Engineer: The target is the immunity MXAN-0049 protein domain-containing protein from Cystobacter ferrugineus: MARYFELMDDRQSTSRWHLGVPVDEQGQEIDPWQFKHGRWIDLEGVPRFPLDVRGDPLDYCWAAFSIPVVHERVVQLFERMDVRDVQFIPVRIEGNEEPCFILNALRIIQCIDDARCRRVEYWKPEDDRPDKLGQYRVVSGLRIDLAKVGDARVFRPWGWRVALIVSEDLKQAMDAEGITGTRFVEV

The starting nanobody, numbered sequentially along its chain, is: EVQLVESGGGVVQPGGSLRLSCAASGSISSDYYMAWYRQAPGKQRELVALIKSDGSIKSADSVKGRFTISRVNAKDTVYLQMNSLRPEDTALYYCYMRQIVKYSILWYWGQGTLVTVSS

Co-folded model of the target and the binder:
């Protein structure tokens, strides 16, 4: 069976840059949560990321709110492998001329294997969040049920959309290409 | 949605020539490029040549001087003229298109056309 990995950003480099909350062309903050809904987004204008901390650029990084921002090298890799179910949205990063993009995963899969996770908690009615009922409030030691993911290459778990999951072949391709800034944890 | 249709593949002897064509149809923006990639058995898909909407061209070193990508009369059709063909050029040749719309990269692959160079 194919293996899967949660894709996170590398936290060990102390010289890396840190991107802030994206703004529109008028300087108004853009809703940072829209990039976790598994839906195609039609923005007006090109999002702009402030550089909260100067440092070495990364090919893959989390901006504020864990928004995945990628360099053109990542986009080209996905294209060569014909990785579908993603939208790449052009962005500008303060002081950076290289082409960069938000990676918007378009697929949500109900795949969390509660029994294998270290800990799960659900939103309860007494939490007064009816929009969240049935979803996860906490997931640690994330594990997924491989029978539910099929041949998916990139997706977010239903009910725990802060996680971005990639297939092993995609992880291996990113490693072989030398994509900087990634951190993978098997799920 | 864009569709790409390749044609012109076939069997040819070493030193021969073939001309591939790829027609793009559908909703095509003014900001795009088209390319030919190839994939030989057991190998990864590799870029052969590309042409941007402004006419600029890039080719792989392995085909420079032998293969020429072109576009005719501002059509959404590109050609790959392949001269001095060698057995190592045997591959499935794919048309590729990337377009950039206001908010997204969209990319498209054709089904491929087979080129076989053998005596």
């Amino acid at each position: 069976m194919a293996r899967y990995f949660e894709l996170m950003d590398d936290r060990q480099s102390t010289s890396r840059w840190h991107l802030g909350v994206p703004v529109d062309e008028q300087g108004q903050e853009i809703d940072p949560w829209q990039f976790k809904h598994g839906r195609w987004i039609d923005l007006e204008g090109v999002p702009r990321f402030p550089l909260d901390v100067r440092g070495d650029p990364l090919d893959y990084c989390w901006a504020a709110f864990s928004i995945p921002v990628v360099h053109e090298r990542v986009v080209q890799l996905f294209e060569r492998m014909d990785v579908r179910d993603v939208q790449f949205i052009p962005v500008r990063i303060e002081g950076n001329e290289e082409p960069c993009f938000i990676l918007n995963a378009l697929r949500i899969i109900q795949c969390i294997d509660d029994a294998r996770c270290r800990r799960v908690e659900y939103w309860k009615p007494e939490d007064d969040r009816p929009d969240k009922l049935g979803q996860y409030r906490v997931v640690s030691g994330l594990r997924i049920d491989l029978a539910k993911v099929g041949d998916a290459r990139v997706f977010r778990p239903w009910g725990w959309r802060v996680a971005l999951i990639v297939s092993e072949d995609l992880k291996q391709a990113m490693d072989a290409e030398g994509i900087t800034g990634t951190r993978f944890v098997e799920v | 949605e864009v569709q790409l249709v390749e044609s012109g593949g076939g069997v040819v002897q070493p030193g021969g020539s073939l001309r591939l064509s790829c027609a793009a149809s559908g909703s095509i923006s003014s900001d795009y490029y088209m390319a030919w990639y190839r994939q030989a058995p057991g190998k990864q898909r590799e870029l052969v040549a590309l042409i941007k909407s402004d006419g600029s061209i890039k080719s792989a070193d392995s085909v420079k001087g032998r293969f020429t990508i072109s576009r005719v009369n501002a059509k959404d059709t590109v050609y790959l003229q392949m001269n001095s063909l060698r057995p190592e050029d045997t591959a499935l040749y794919y048309c590729y298109m990337r377009q950039i719309v206001k908010y997204s990269i969209l990319w498209y692959w054709g089904q491929g056309t087979l080129v076989t160079v053998s005596s």

Analyst: All structures and binding outcomes here are computed predictions, not measurements.

Engineer: What does Tyr96Asp do in the nanobody's CDR3?

Analyst: Predicted binding is much weaker. Tyr96 packs against the target's Glu79 and hydrogen-bonds to it, while the variant has no reliable pose. Aspartate removes the ring and probably sets one negative charge against another.

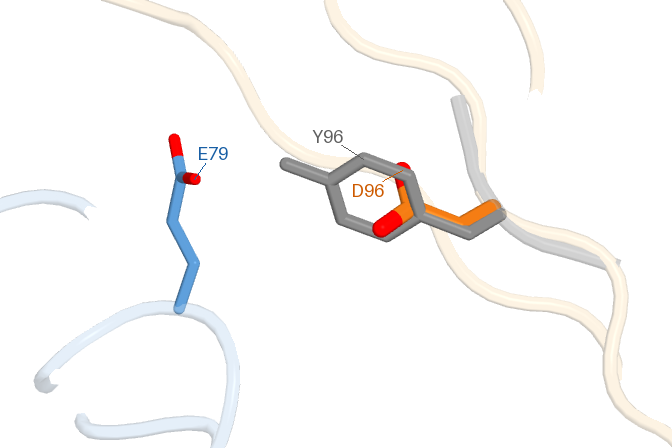
Tyr96Asp near Glu79, overlaid on the earlier pose, with the old side chain gray, the new one orange and target residues blue. Only one of the repeated predictions is pictured each time, with dashes for its possible hydrogen bonds; the text counts only contacts that most of the models share.

Engineer: And Trp107Phe, also in CDR3?

Analyst: Predicted affinity decreases sharply. Trp107 lies against the target's Glu79, Arg84 and Phe88, hydrogen-bonds to Asp82, and bonds through its backbone to Arg84. The variant's placement is uncertain, but phenylalanine's smaller ring and lack of an NH donor may explain the loss.

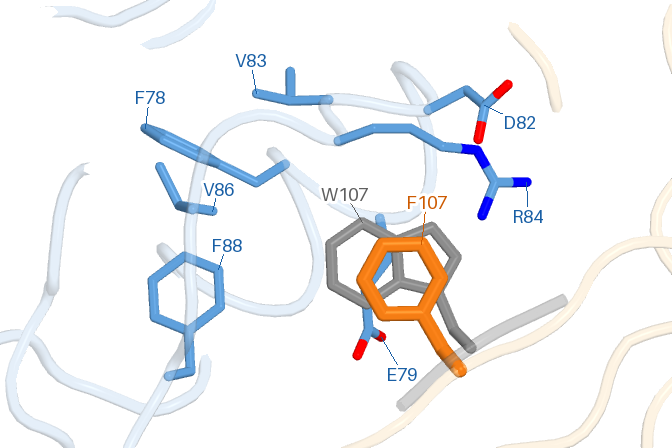
Trp107Phe among the target's Glu79, Asp82, Arg84 and Phe88.

Engineer: How does Tyr103Val fare in the same loop?

Analyst: The modelled interaction gets much weaker, with no dependable pose. Tyr103 rests on Leu43 and Glu44 in a target loop. Valine, short and branched near the backbone, may fit poorly there.

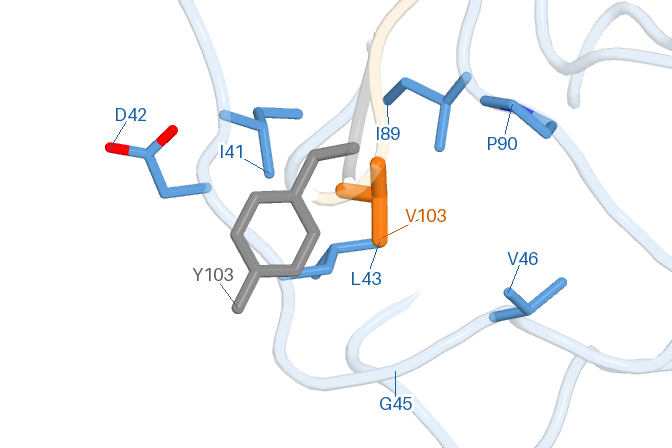
Tyr103Val beside the target's Leu43, Gly45 and Val46.

Engineer: What about Ile105Lys, further along CDR3?

Analyst: It is far inferior by the score, and cannot be placed with confidence. Ile105 packs against the target's Phe88 and Phe101 and makes a backbone-to-backbone hydrogen bond with Phe88. A charged side chain probably suits that aromatic patch badly.

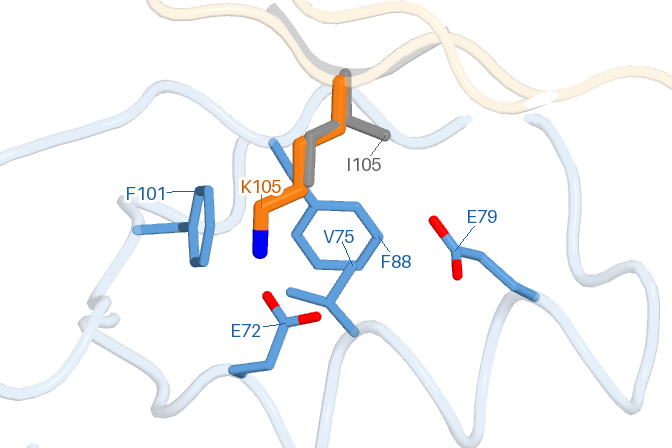
Ile105Lys overlaid on the earlier pose, near the target's Phe88 and Phe101.

Engineer: What happens with Tyr103Phe?

Analyst: Predicted binding is about the same, so tyrosine stays. The ring's contacts shift from the target's Leu43 and Glu44 to Glu44, Gly45 and Val46. The hydroxyl appears dispensable.

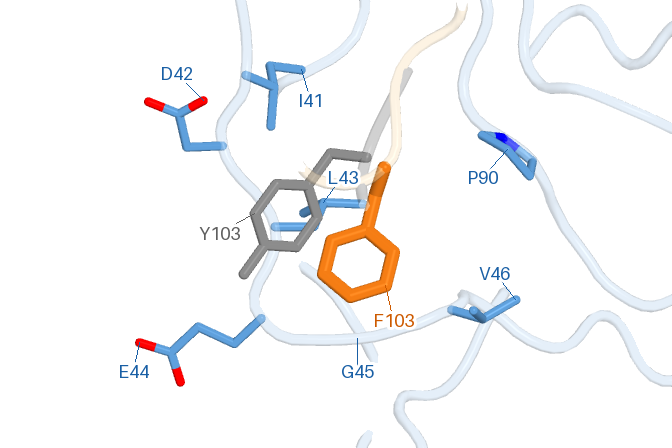
Tyr103Phe along the target loop from Ile41 to Val46.

Engineer: And Trp107Asn?

Analyst: Predicted affinity drops steeply, and no convincing pose emerges. Asparagine can donate a hydrogen bond, but is probably too small to reach the target's Asp82 while covering Glu79, Arg84 and Phe88 as tryptophan does.

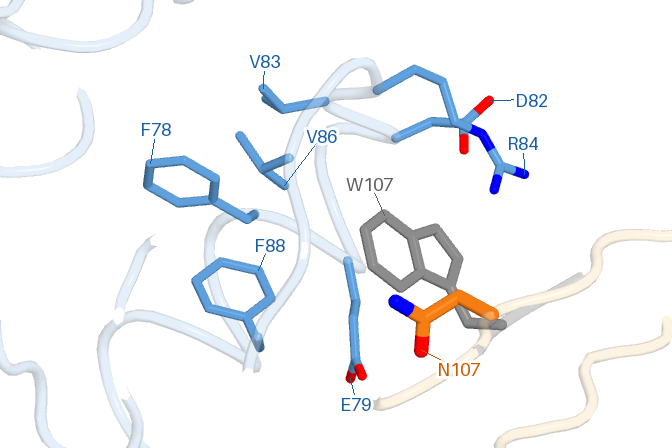
Trp107Asn overlaid on the earlier pose, near the target's Glu79, Asp82, Arg84 and Phe88.

Engineer: What comes of Arg98Gly/Leu106Ile, both in CDR3?

Analyst: The modelled interaction gets far weaker, leaving the pose unresolved. Arg98 forms salt bridges with Glu72 and Glu79 on the target's helix, and Leu106 packs against its Trp40. Losing the salt bridges is a plausible cause, but the effects of these substitutions cannot be separated.

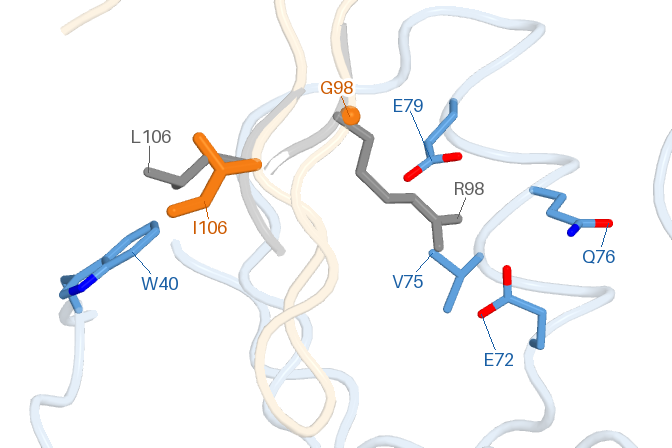
Arg98Gly/Leu106Ile overlaid on the earlier pose, with the target's Trp40, Glu72 and Glu79.

Engineer: How about Tyr33Arg, in CDR1?

Analyst: Predicted binding is much weaker, without a trustworthy pose. Tyr33 only grazes the target's Glu79, and a positive charge would seem to suit that acidic neighbourhood. The contacts do not explain this result.

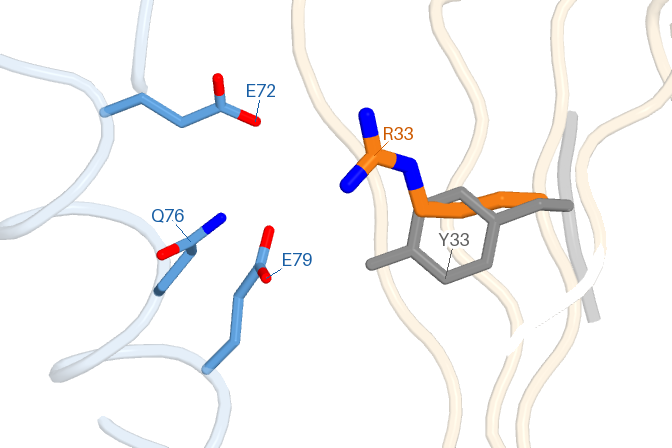
Tyr33Arg near the target's Glu72, Gln76 and Glu79.

Engineer: What does Ser104Leu do in CDR3?

Analyst: Predicted affinity decreases greatly, and the binder's position becomes uncertain. Ser104 sits against the target's Trp40 and hydrogen-bonds to Gln87. Leucine has no hydroxyl, which probably costs that bond.

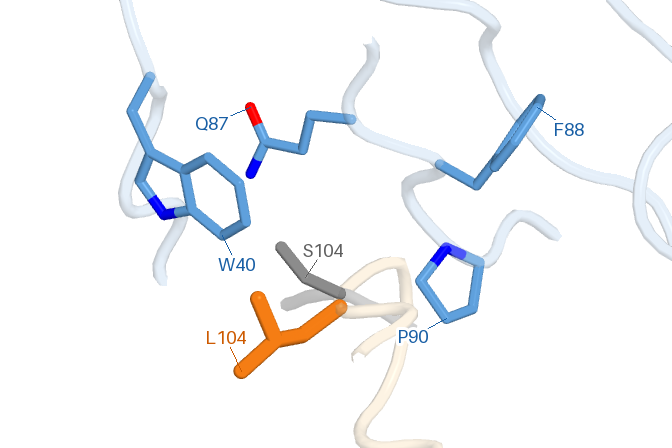
Ser104Leu overlaid on the earlier pose, near the target's Trp40 and Gln87.

Engineer: And Tyr96Trp?

Analyst: Predicted binding is stronger, making this the best design so far. Tryptophan still packs against the target's Glu79, although tyrosine's hydrogen bond is gone. The broader ring may more than repay that loss, suggesting that packing matters most here.

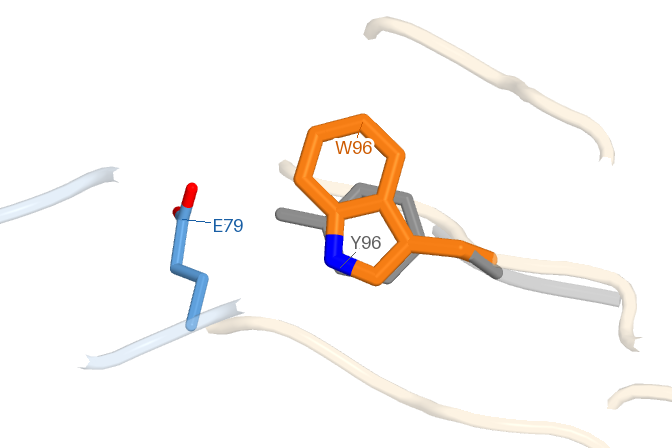
Tyr96Trp beside the target's Glu79.

Engineer: With Trp96 carried forward, what does Ser104Tyr do?

Analyst: The variant is inferior by the score, so serine stays. Tyrosine packs against the target's Trp40 and Gln87 but loses the hydrogen bond to Gln87. As with leucine, extra bulk seems a poor exchange for a small, well-placed hydroxyl.

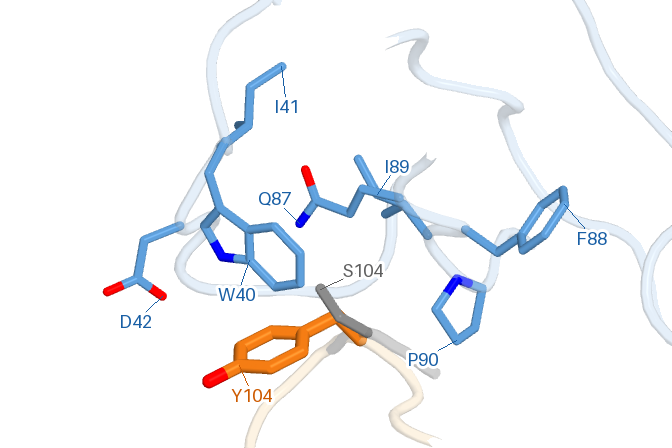
Ser104Tyr with the target's Trp40, Gln87 and Phe88.

Engineer: What about Trp107Glu?

Analyst: The modelled interaction gets much weaker, and no pose is credible. In the best design so far, Trp107 covers the target's Glu79, Val83, Arg84 and Phe88 and keeps its hydrogen bonds to Asp82 and Arg84. Glutamate gives up the ring and is probably repelled by Glu79 and Asp82.

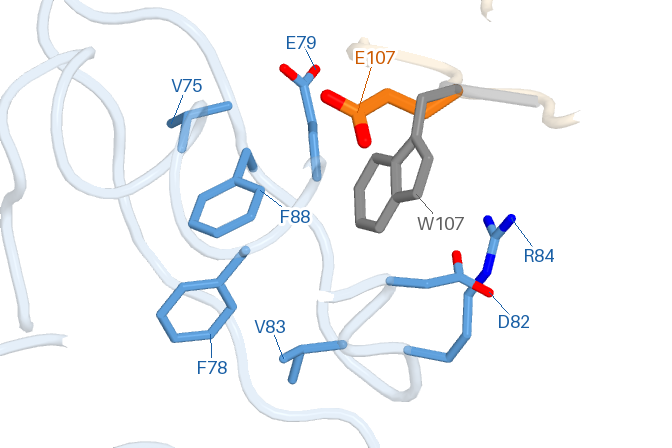
Trp107Glu overlaid on the earlier pose, near the target's Glu79, Asp82, Arg84 and Phe88.

Engineer: How does Tyr103Asn turn out?

Analyst: Predicted affinity increases, and this becomes the best design so far. Tyrosine here packs against the target's Glu44, Gly45 and Val46, whereas asparagine hydrogen-bonds to the backbone of Leu43 and Gly45. Its short amide seems well matched to that loop backbone, an option valine and phenylalanine lack. The nanobody's framework residue Trp109 also gains packing against the target's Glu79.

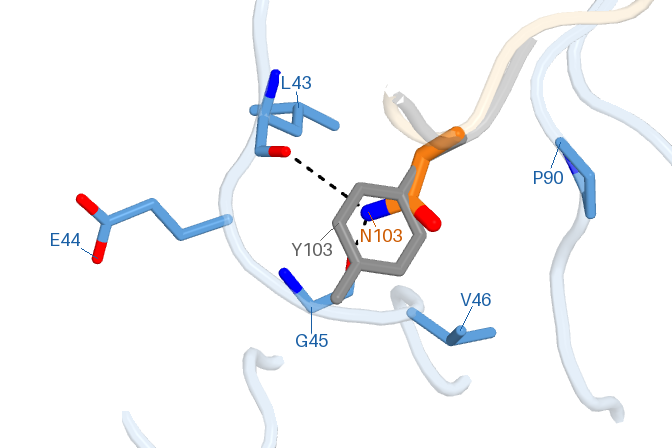
Tyr103Asn beside the target's Leu43, Glu44, Gly45 and Val46.

Engineer: Keeping Asn103, what does Tyr33Lys/Ile100Trp do across CDR1 and CDR3?

Analyst: The modelled interaction gets stronger, so both substitutions join the best design so far. Tyr33 only brushes the target's Glu72, while lysine forms a salt bridge with it. Ile100 packs against the target's Pro90, which tryptophan hardly reaches. The salt bridge may help, but neither substitution is tested alone. Arginine at 33 fares badly in the starting design, so positive charge is not the whole explanation.

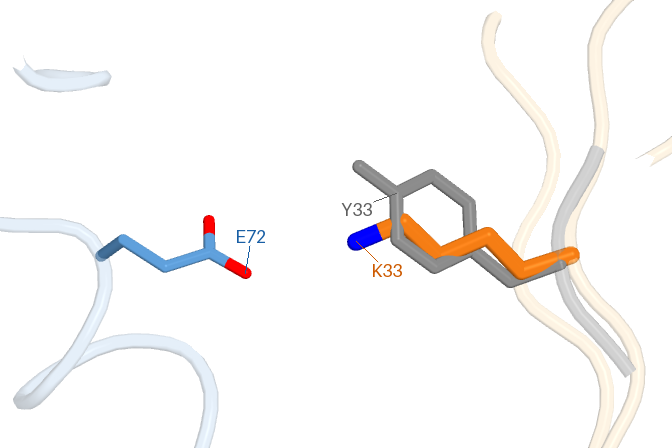
Tyr33Lys beside the target's Glu72.

Engineer: And Asn103Met?

Analyst: Predicted binding is weaker, and asparagine stays. In the best design so far, Asn103 packs against the target's Leu43 and Gly45 and hydrogen-bonds to the Gly45 backbone. Methionine rests on Gly45 and Val46 without that bond, which probably accounts for the decline.

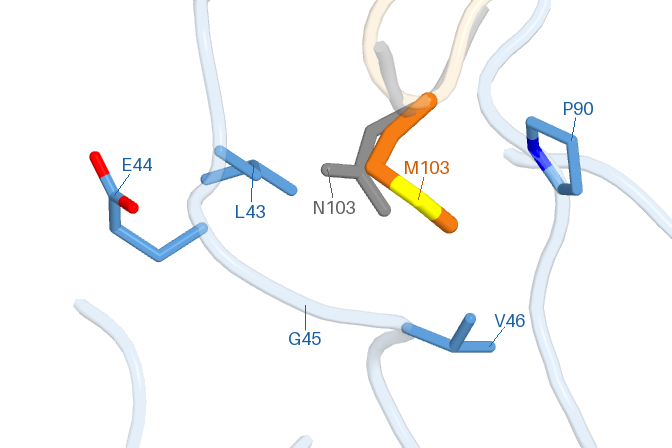
Asn103Met beside the target's Leu43, Gly45 and Val46.

Engineer: Which design is best overall?

Analyst: The one carrying Tyr33Lys/Tyr96Trp/Ile100Trp/Tyr103Asn. Its predicted binding is much stronger than the starting nanobody's, and its interface is modelled with confidence. Its sequence is: EVQLVESGGGVVQPGGSLRLSCAASGSISSDYKMAWYRQAPGKQRELVALIKSDGSIKSADSVKGRFTISRVNAKDTVYLQMNSLRPEDTALYYCWMRQWVKNSILWYWGQGTLVTVSS

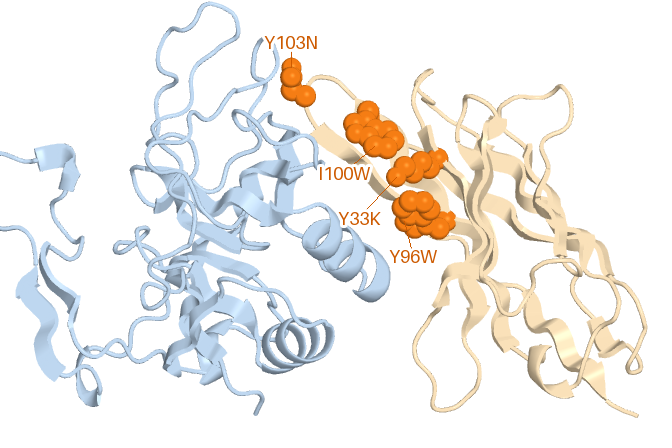
The whole final complex, with the target pale blue, the binder pale orange and side chains that differ from the start as orange spheres.

Engineer: What does this target want from a binder?

Analyst: The predictions favor an interface carried mainly by CDR3. Against the target's acidic helix, they favor a large aromatic at binder position 96, packing on Glu79, and Arg98 bridging Glu72 and Glu79. Lys33 also pairs with Glu72, though the evidence for Arg98 and Lys33 comes from paired substitutions.

Position 107 calls for tryptophan, which combines broad packing with a hydrogen bond to the target's Asp82. Position 105 suits a hydrophobic side chain against Phe88 and Phe101, position 104 a small hydroxyl for Gln87, and position 103 a short amide for the loop backbone around Gly45. In the final model, the binder's Lys102 also pairs with Glu44, Leu106 rests on Trp40, and framework residues Tyr37 and Trp109 pack against Arg80 and against Glu79 and Asp82, respectively, though their individual worth is untested.

The predictions argue against acidic side chains at 96 or 107, smaller substitutes for Trp107, lysine at 105, bulk at 104, valine or methionine at 103, and arginine at 33.